Interviewer: The target is a DUF2922 domain-containing protein from Bacillales, possibly just one domain of it: MAKTLELNFMTETGKVSRLAIDNPKEPIDQAVVKQSMEQIIASNAFHSPNGNYTAVESARVIERNVTDYEIV

The starting nanobody, numbered sequentially along its chain, is: QVQLVESGGGVVQPGRSLRLSCAASGSISNIKIMGWYRQAPGKQRELVASIYSRNGGTNYADSVKGRFTISRDNSKNTMYLQMNSLKPEDTAVYYCYAFKLTSSDPDYQRLSSYWGQGTQVTVSS

In silico complex, binder last:
């Protein structure tokens, strides 16, 4: 099952910017997610239209399940 | 796709040193962050150290500052963790990880995460 971890950051303008992590390592714990977000802020490697990330805001896990049907 | 392979784990006495290696191969362009997490039995994963591709900056967990050093050899696409003054509390499986930028859409940036298989470090008297 494919999961995406969506991370929302505060930015320099005060607007929120989103960054997704595909195929995150499980289990996904709040403390580990927060550590990853703080690391992403510290890296200063991700530039948004609203400036650099300045603080964590929120996070969520999205799970997509797909069932394929062959129509022949 | 990116493959990460760790090596260098082992059993050592307290106070000794180990050096972990993480070799990266495959589509390694646009890797923005590399580093190490560790997980002891029955505990959550915890961040140990990170190195950033943009500026070569590093970050360390408070519990390892001054004892561990993260570095990278770009000619070998290999990251290292030098672990000095090892303590029993450092006993864990150590995982190499990487975050690769896969979309820079200004409204929705995306990373892919890659993880190694883990290497056991055991510090016991």
């Amino acid at each position: 099952m494919a999961k995406t971890l969506e991370l929302n950051f505060m930015t320099e303008t005060g607007k929120v910017s989103r960054l997704a992590i595909d195929n995150p390592k499980e289990p996904i714990d709040q403390a580990v997610v927060k550590q990853s977000m703080e690391q992403i802020i510290a890296s200063n490697a991700f530039h948004s239209p609203n400036g650099n990330y300045t603080a964590v805001e929120s996070a969520r896990v999205i799970e997509r399940n797909v069932t394929d049907y062959e129509i022949v | 796709q990116v493959q990460l392979v760790e090596s260098g784990g082992g059993v050592v006495q307290p106070g000794r040193s180990l050096r972990l290696s993480c070799a990266a191969s495959g589509s390694i362009s646009n890797i923005k962050i590399m580093g190490w997490y560790r997980q002891a039995p029955g505990k959550q994963r915890e961040l140990v150290a990170s190195i950033y591709s943009r500026n070569g900056g590093t970050n360390y967990a408070d519990s390892v500052k001054g004892r561990f050093t993260i570095s990278r050899d770009n000619s070998k696409n290999t990251m290292y963790l030098q672990m000095n003054s090892l303590k029993p509390e450092d006993t864990a499986v150590y995982y190499c990880y990487a975050f690769k930028l896969t979309s820079s859409d200004p409204d929705y940036q995306r990373l892919s995460s890659y993880w190694g298989q883990g290497t056991q470090v055991t510090v016991s008297s």

Where do they meet?

Designer: The binder's CDR3 runs along the target's Arg18–Asp22 strand, pairing backbone to backbone. Its CDR1, CDR2 and framework cover the target's helix around Gln39 and the loops bearing Lys25 and Phe46. The structures here are modeled rather than measured, so every effect on binding is a prediction.

Interviewer: The first step makes two binder changes, Ile33→Phe and Tyr108→Gln. Ile33 touches the target's Gln39, Ile40, Ser43 and Phe46, while Tyr108 hydrogen-bonds to Glu6 and lies against Arg18 and Ala20. What happens?

Designer: The design ranks about level, so the starting sequence remains our reference, the best so far. Phe33 keeps Ile40 and Phe46, and Gln108 keeps Arg18 and Ala20. The Glu6 bond seems dispensable, unless the changes offset each other.

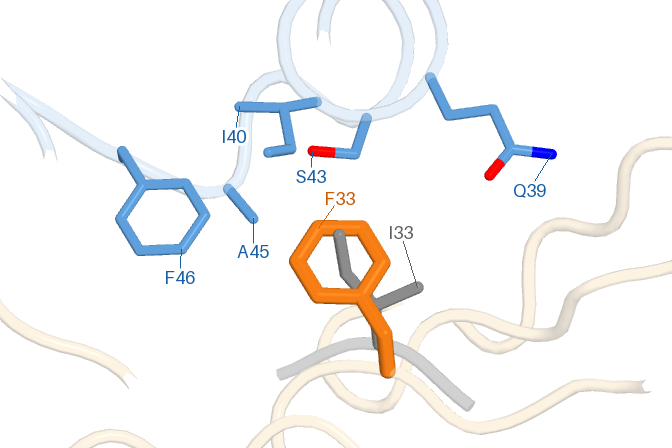
Ile33→Phe beside the target's Gln39, Ile40 and Phe46, with the old side chain gray, the new one orange and target residues blue. Here and below, any dashes link polar atoms that lie close in one sampled model; the description keeps to bonds found in a majority of the models.

Interviewer: What about Ser113→Leu? The serine pairs its backbone with the target's Asp22 and hydrogen-bonds to the backbone of Asn23.

Designer: It ranks worse and is dropped. The model cannot place the binder reliably. Leucine may be too bulky where the two backbones run so close.

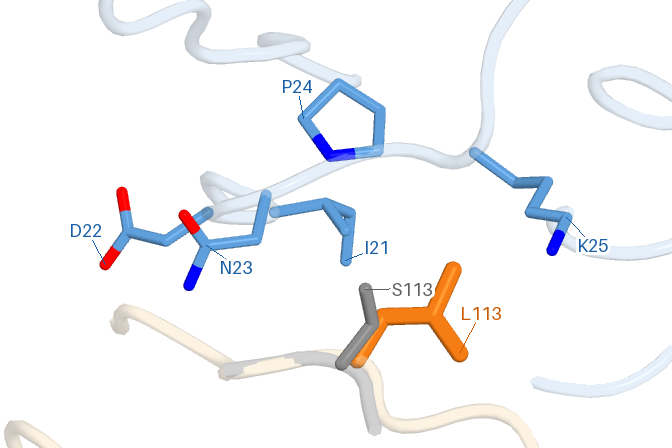
Ser113→Leu with the target's Ile21 through Lys25.

Interviewer: Take Phe99→Val with Arg110→Val. Phe99 rests on the target's Ile21, and Arg110 touches Ala20 and forms a salt bridge with Asp22.

Designer: The pair ranks far lower, with no dependable binding arrangement, and the reference stands. Losing either the ring or the charge could be responsible.

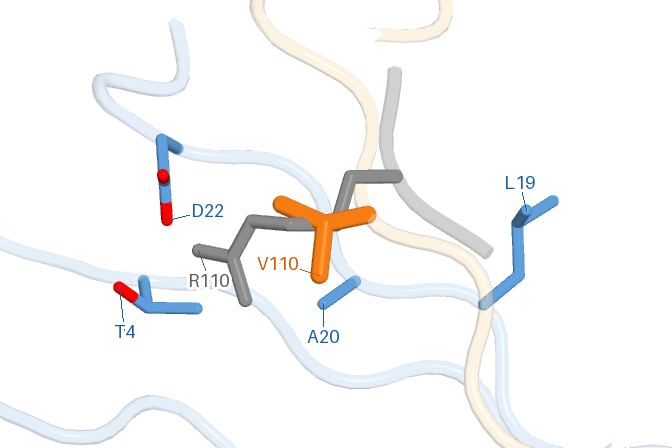
Arg110→Val with the target's Thr4, Ala20 and Asp22.

Interviewer: And Gln109→Pro with Ser113→Ala? Gln109 shares a backbone hydrogen bond with the target's Ala20, and Ser113 bonds to Asp22 and Asn23.

Designer: This outperforms the reference in silico and replaces it. Pro109 keeps the Ala20 bond and, along with Tyr108, now touches the target's Leu19. Ala113 keeps the Asp22 pairing but gives up Asn23. Proline may stiffen the loop in a suitable shape, though this step cannot divide the credit.

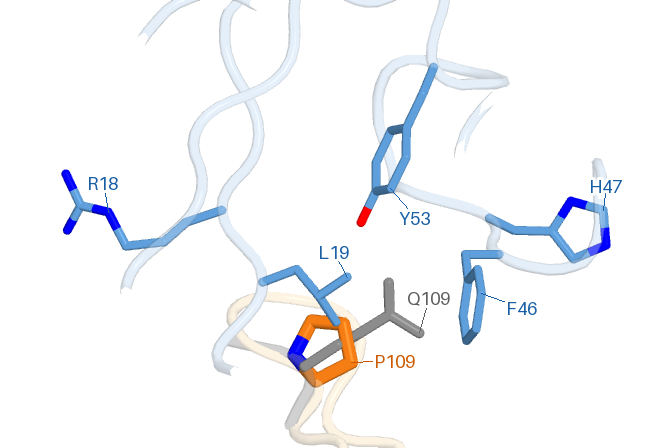
Gln109→Pro with the target's Arg18, Leu19 and Phe46.

Interviewer: How do Leu101→Tyr and Tyr108→Ile fare? Leu101 only grazes the target's Phe46, whereas Tyr108 bonds to Glu6 and covers Arg18 through Ala20.

Designer: By the model, the design is less likely to bind, so neither stays. Tyr101 finds no stable partner, Ile108 holds only Arg18, and framework contacts with the target's Lys25 and Asp29 disappear. Reduced coverage of the strand may contribute, but either change could be at fault.

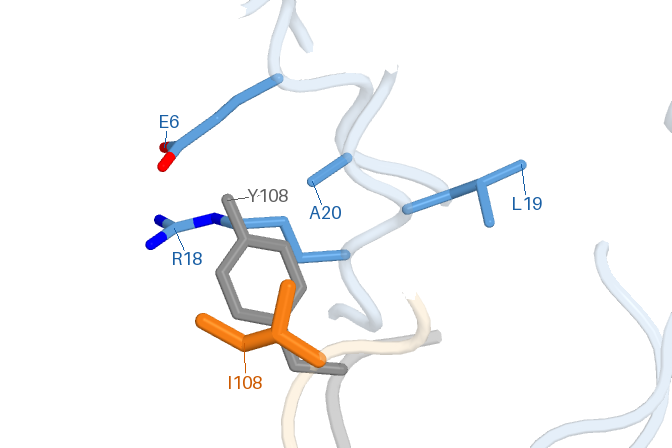
Tyr108→Ile with the target's Glu6, Arg18, Leu19 and Ala20.

Interviewer: Consider Tyr52→Val with Ser112→Ile. Tyr52 in CDR2 lies on the target's Ala42 and Ser43, and Ser112 just brushes Asp22.

Designer: Together they rank higher and give us a new reference. Val52 sits against Ser43 and Ala45, and Ile112 against Asp22 and Asn23. The binder's Ala113 and Trp115 gain hydrogen bonds to Asn23, while Ile33 loses Ile40. Isoleucine favors an extended backbone and may steady the strand pairing, though valine's fit could also matter.

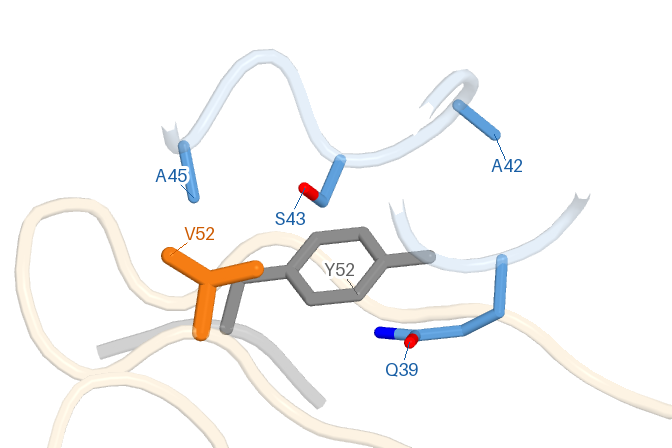
Tyr52→Val with the target's Ala42, Ser43 and Ala45.

Interviewer: What does Pro106→Glu do? That proline leans on the target's Pro49.

Designer: The ranking hardly moves, and we keep proline. Glu106 only skims Ser48 and Pro49, suggesting that this contact contributes little.

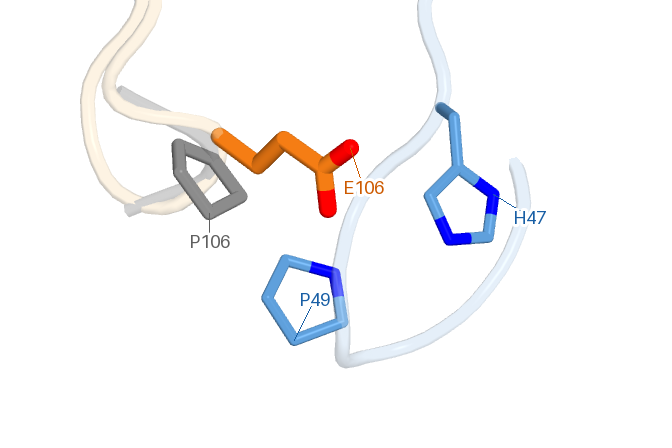
Pro106→Glu with the target's His47 and Pro49.

Interviewer: Now Tyr108→Arg with Leu111→Pro. Tyr108 spans the target's Glu6 and Arg18 through Ala20. Leu111 nestles among Leu19, Ile21 and Phe46, and its backbone bonds to Ala20 and Asp22.

Designer: They are predicted to impair binding severely and are discarded. No trustworthy complex emerges. Proline lacks the backbone NH that strand pairing uses, which makes it a likely cause, but Arg108 might also be repelled by the target's Arg18.

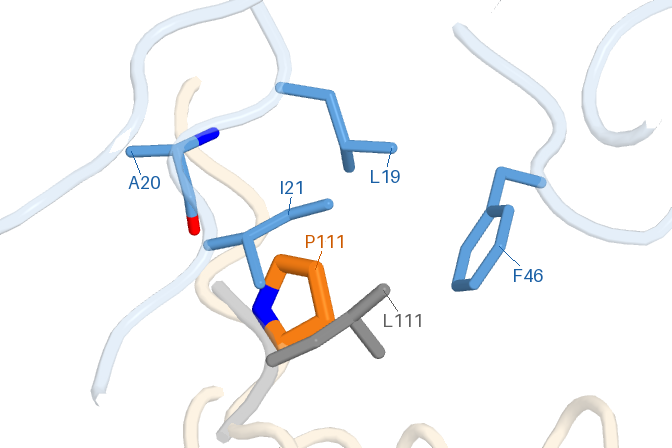
Leu111→Pro with the target's Leu19, Ala20, Ile21 and Phe46.

Interviewer: And Phe99→Tyr alone, where the ring meets the target's Ile21?

Designer: Tyrosine ranks better and joins the reference. It keeps the Ile21 contact, and the binder's Arg45 picks up Val32. The added hydroxyl has no evident bonding partner, so the contacts leave the gain largely unexplained.

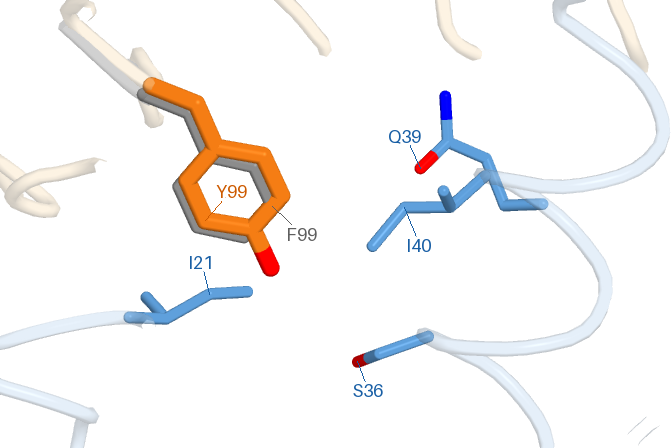
Phe99→Tyr with the target's Ile21, Ser36, Gln39 and Ile40.

Interviewer: What of Ala113→Ile? The alanine's backbone bonds to the target's Asp22 and Asn23.

Designer: It underperforms by a wide margin in silico, so alanine stays. Ile113 reaches Ile21 and retains the Asp22 pairing, but loses the Asn23 bond. The binder's Arg45 also lets go of Glu26 and Val32, and Val52 of Ala45. As with leucine, the bulk probably disturbs how the binder sits.

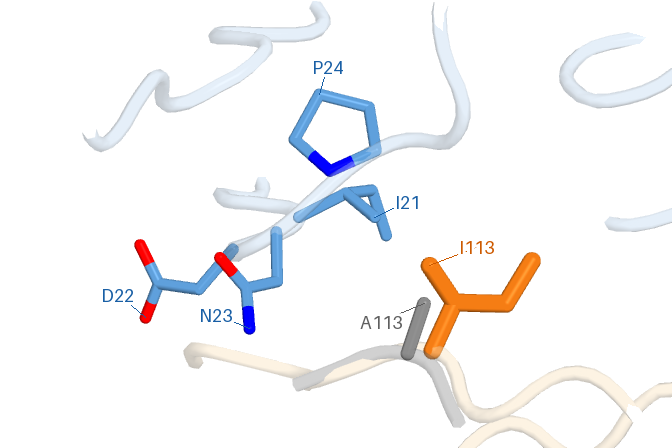
Ala113→Ile with the target's Ile21 through Pro24.

Interviewer: Suppose Tyr97→Arg comes with Pro109→Gln. Tyr97 now makes only glancing contact with the target's Gln39, and Pro109 touches Leu19 and bonds to Ala20.

Designer: That design is much less likely to bind, by the model, and is set aside. Its placement is uncertain. Earlier designs dock with Gln109, so I suspect the new charge at 97, although losing proline may add to the cost.

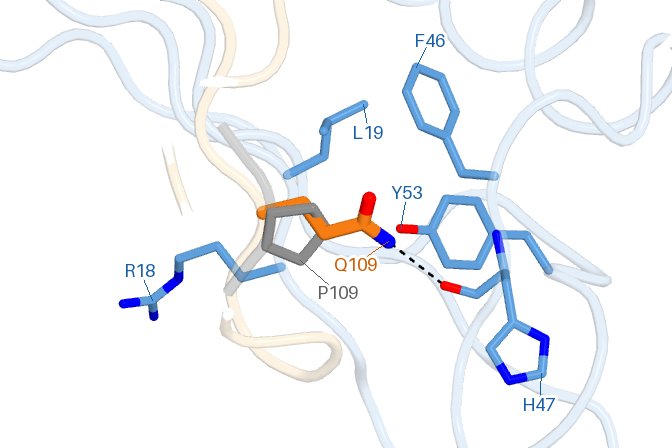
Pro109→Gln with the target's Arg18, Leu19 and Phe46.

Interviewer: How about Ile33→Leu with Pro106→Arg? Ile33 contacts the target's Gln39, Ala45 and Phe46, and Pro106 contacts Pro49.

Designer: They rank much like the reference, which stays. Leu33 retains only Phe46, Arg106 still meets Pro49, and the binder's Asn59 gains Ala42. Both positions appear tolerant, and every residue tried at 33 is hydrophobic and reaches Phe46.

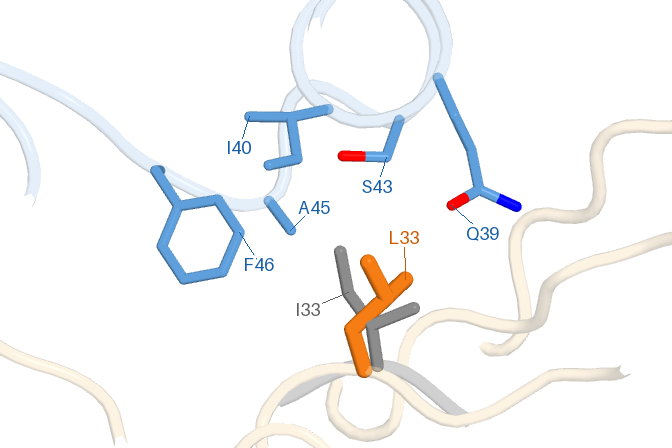
Ile33→Leu with the target's Gln39, Ala45 and Phe46.

Interviewer: Ser50→Ala removes a hydroxyl from a residue that touches and hydrogen-bonds to the target's Gln39. Does it matter?

Designer: Predicted binding is essentially unchanged, and serine remains. Ala50 still touches Gln39, so the hydrogen bond seems to add little.

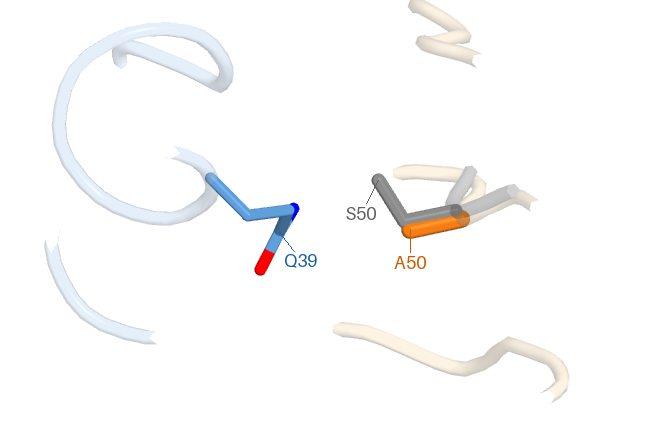
Ser50→Ala with the target's Gln39.

Interviewer: Then Tyr97→Ala with Arg110→Asp? Tyr97 lightly touches the target's Gln39, while Arg110 lies over Ala20 and pairs with Asp22.

Designer: The ranking falls far below the reference, and neither is kept. Ala97 has no lasting contact, and Asp110 forms a salt bridge with the target's Arg18 instead. The binder's Asn59 and Tyr108 gain contacts, but Ile33, Tyr37 and Arg45 lose their links to Gln39, Ser36 and Glu26, respectively. Repulsion from Asp22 or a cavity at 97 could be shifting the interface.

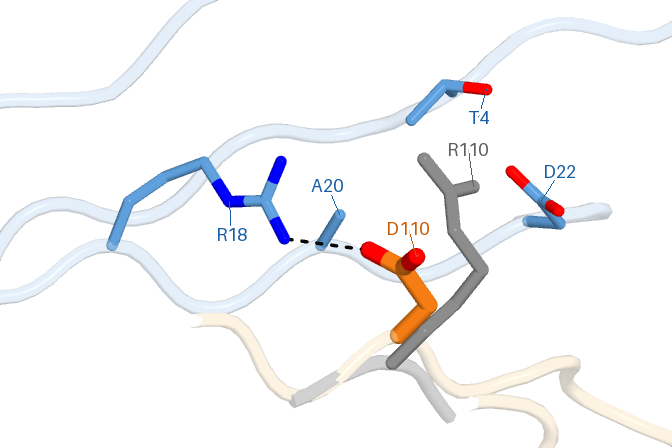
Arg110→Asp with the target's Arg18, Ala20 and Asp22.

Interviewer: What follows from Ile112→Pro, given that isoleucine rests on the target's Asp22 and Asn23?

Designer: It ranks far worse, so isoleucine stays. Pro112 scarcely reaches Asp22, and the binder's Ala113 and Trp115 lose their Asn23 bonds, though Arg110 gains one to Thr4. Proline probably distorts this end of the paired strand.

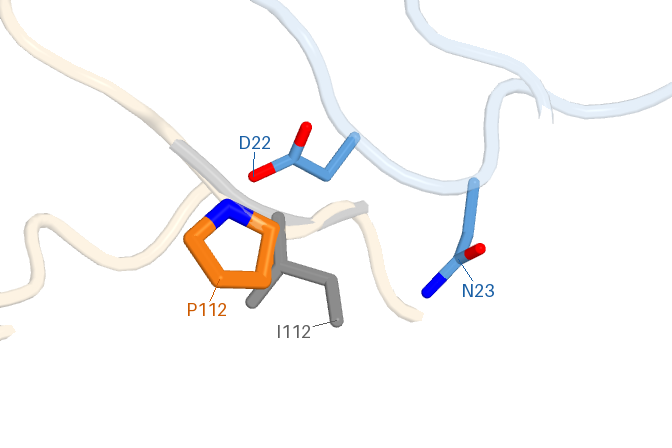
Ile112→Pro with the target's Asp22 and Asn23.

Interviewer: And Ile112→Ser with Ala113→Ile? Both existing residues engage the target's Asp22 and Asn23, one through packing and the other through its backbone.

Designer: The model predicts badly impaired binding, and the reference holds. Ser112 is left brushing Asp22, while Ile113 touches Ile21 without its backbone bonds. The binder's Arg110 gains Thr4, but contacts with the target's Lys25, Glu26 and Ala45 are lost. Ile113 is already costly alone, so serine's share is unclear.

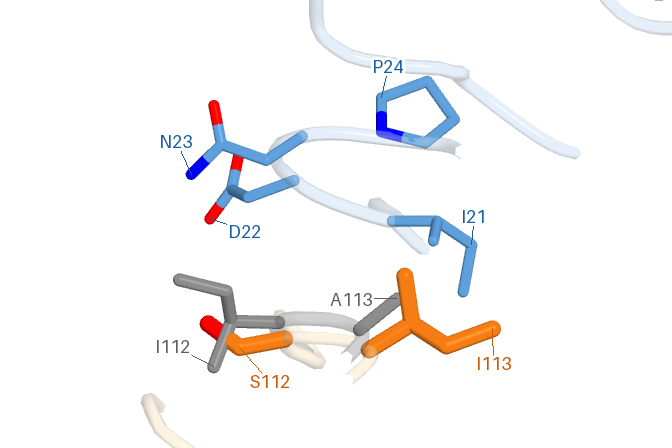
Ala113→Ile and Ile112→Ser with the target's Ile21 through Pro24.

Interviewer: What about Ala113→Ser, at that same backbone link to the target's Asp22 and Asn23?

Designer: The two rank about equally, and alanine is retained. Ser113 keeps the backbone bonds and adds side-chain bonds to the same residues, while the binder's Trp115 loses Asn23 and Pro24. Small size seems to matter more than the hydroxyl. This also hints that Pro109 drives the earlier gain it shares with Ala113.

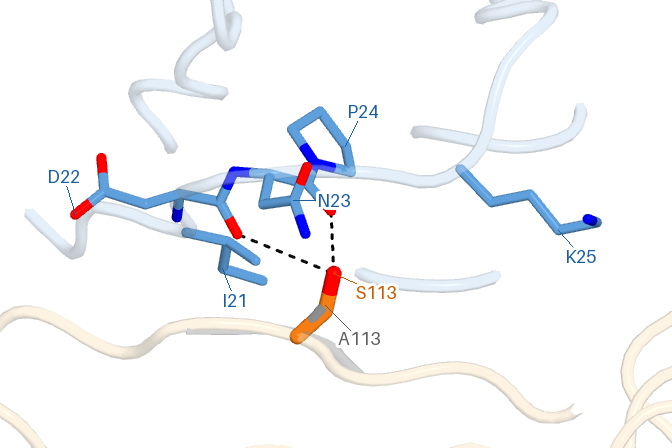
Ala113→Ser with the target's Ile21 through Lys25.

Interviewer: Which design comes out best overall?

Designer: The one carrying Tyr52→Val, Phe99→Tyr, Gln109→Pro, Ser112→Ile and Ser113→Ala. It ranks far better than the start, and its interface is predicted with confidence: QVQLVESGGGVVQPGRSLRLSCAASGSISNIKIMGWYRQAPGKQRELVASIVSRNGGTNYADSVKGRFTISRDNSKNTMYLQMNSLKPEDTAVYYCYAYKLTSSDPDYPRLIAYWGQGTQVTVSS

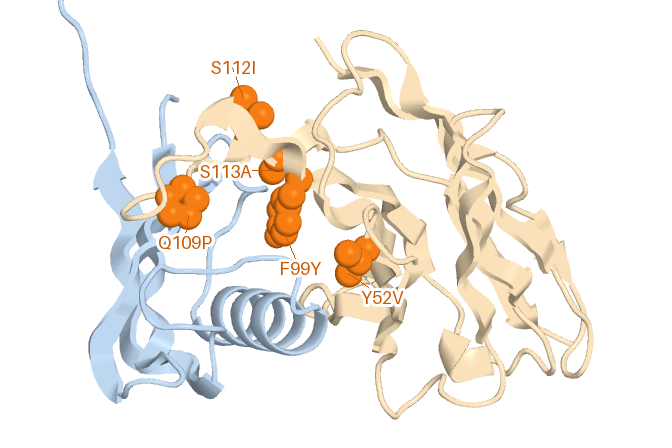
The final complex, with the target pale blue, the binder pale orange and the side chains that differ from the start as orange spheres.

Interviewer: So what does this target want from a binder?

Designer: The predictions favor a CDR3 that pairs its backbone with the target's Ala20 through Asn23. Along that binder stretch, the best design has proline at 109 against Leu19, arginine at 110 opposite Asp22, leucine at 111 among Leu19, Ile21 and Phe46, and isoleucine at 112 over Asp22 and Asn23. Position 113 should be small, either alanine or serine.

Elsewhere on the binder, they favor tyrosine over phenylalanine at 99 beside the target's Ile21, and they accept a compact valine at 52 and several hydrophobic residues at 33 against Phe46. The framework's Tyr37, Arg45, Leu47, Tyr95 and Trp115 hold the helix and the Lys25 loop, though no step changes them. Position 106 is permissive, and 50 can spare its hydroxyl.

The clearest things to avoid are bulk at 113 and proline at 112. Proline at 111 and replacing Arg110 or Tyr97 also look risky in the predictions, although that evidence comes only from paired changes.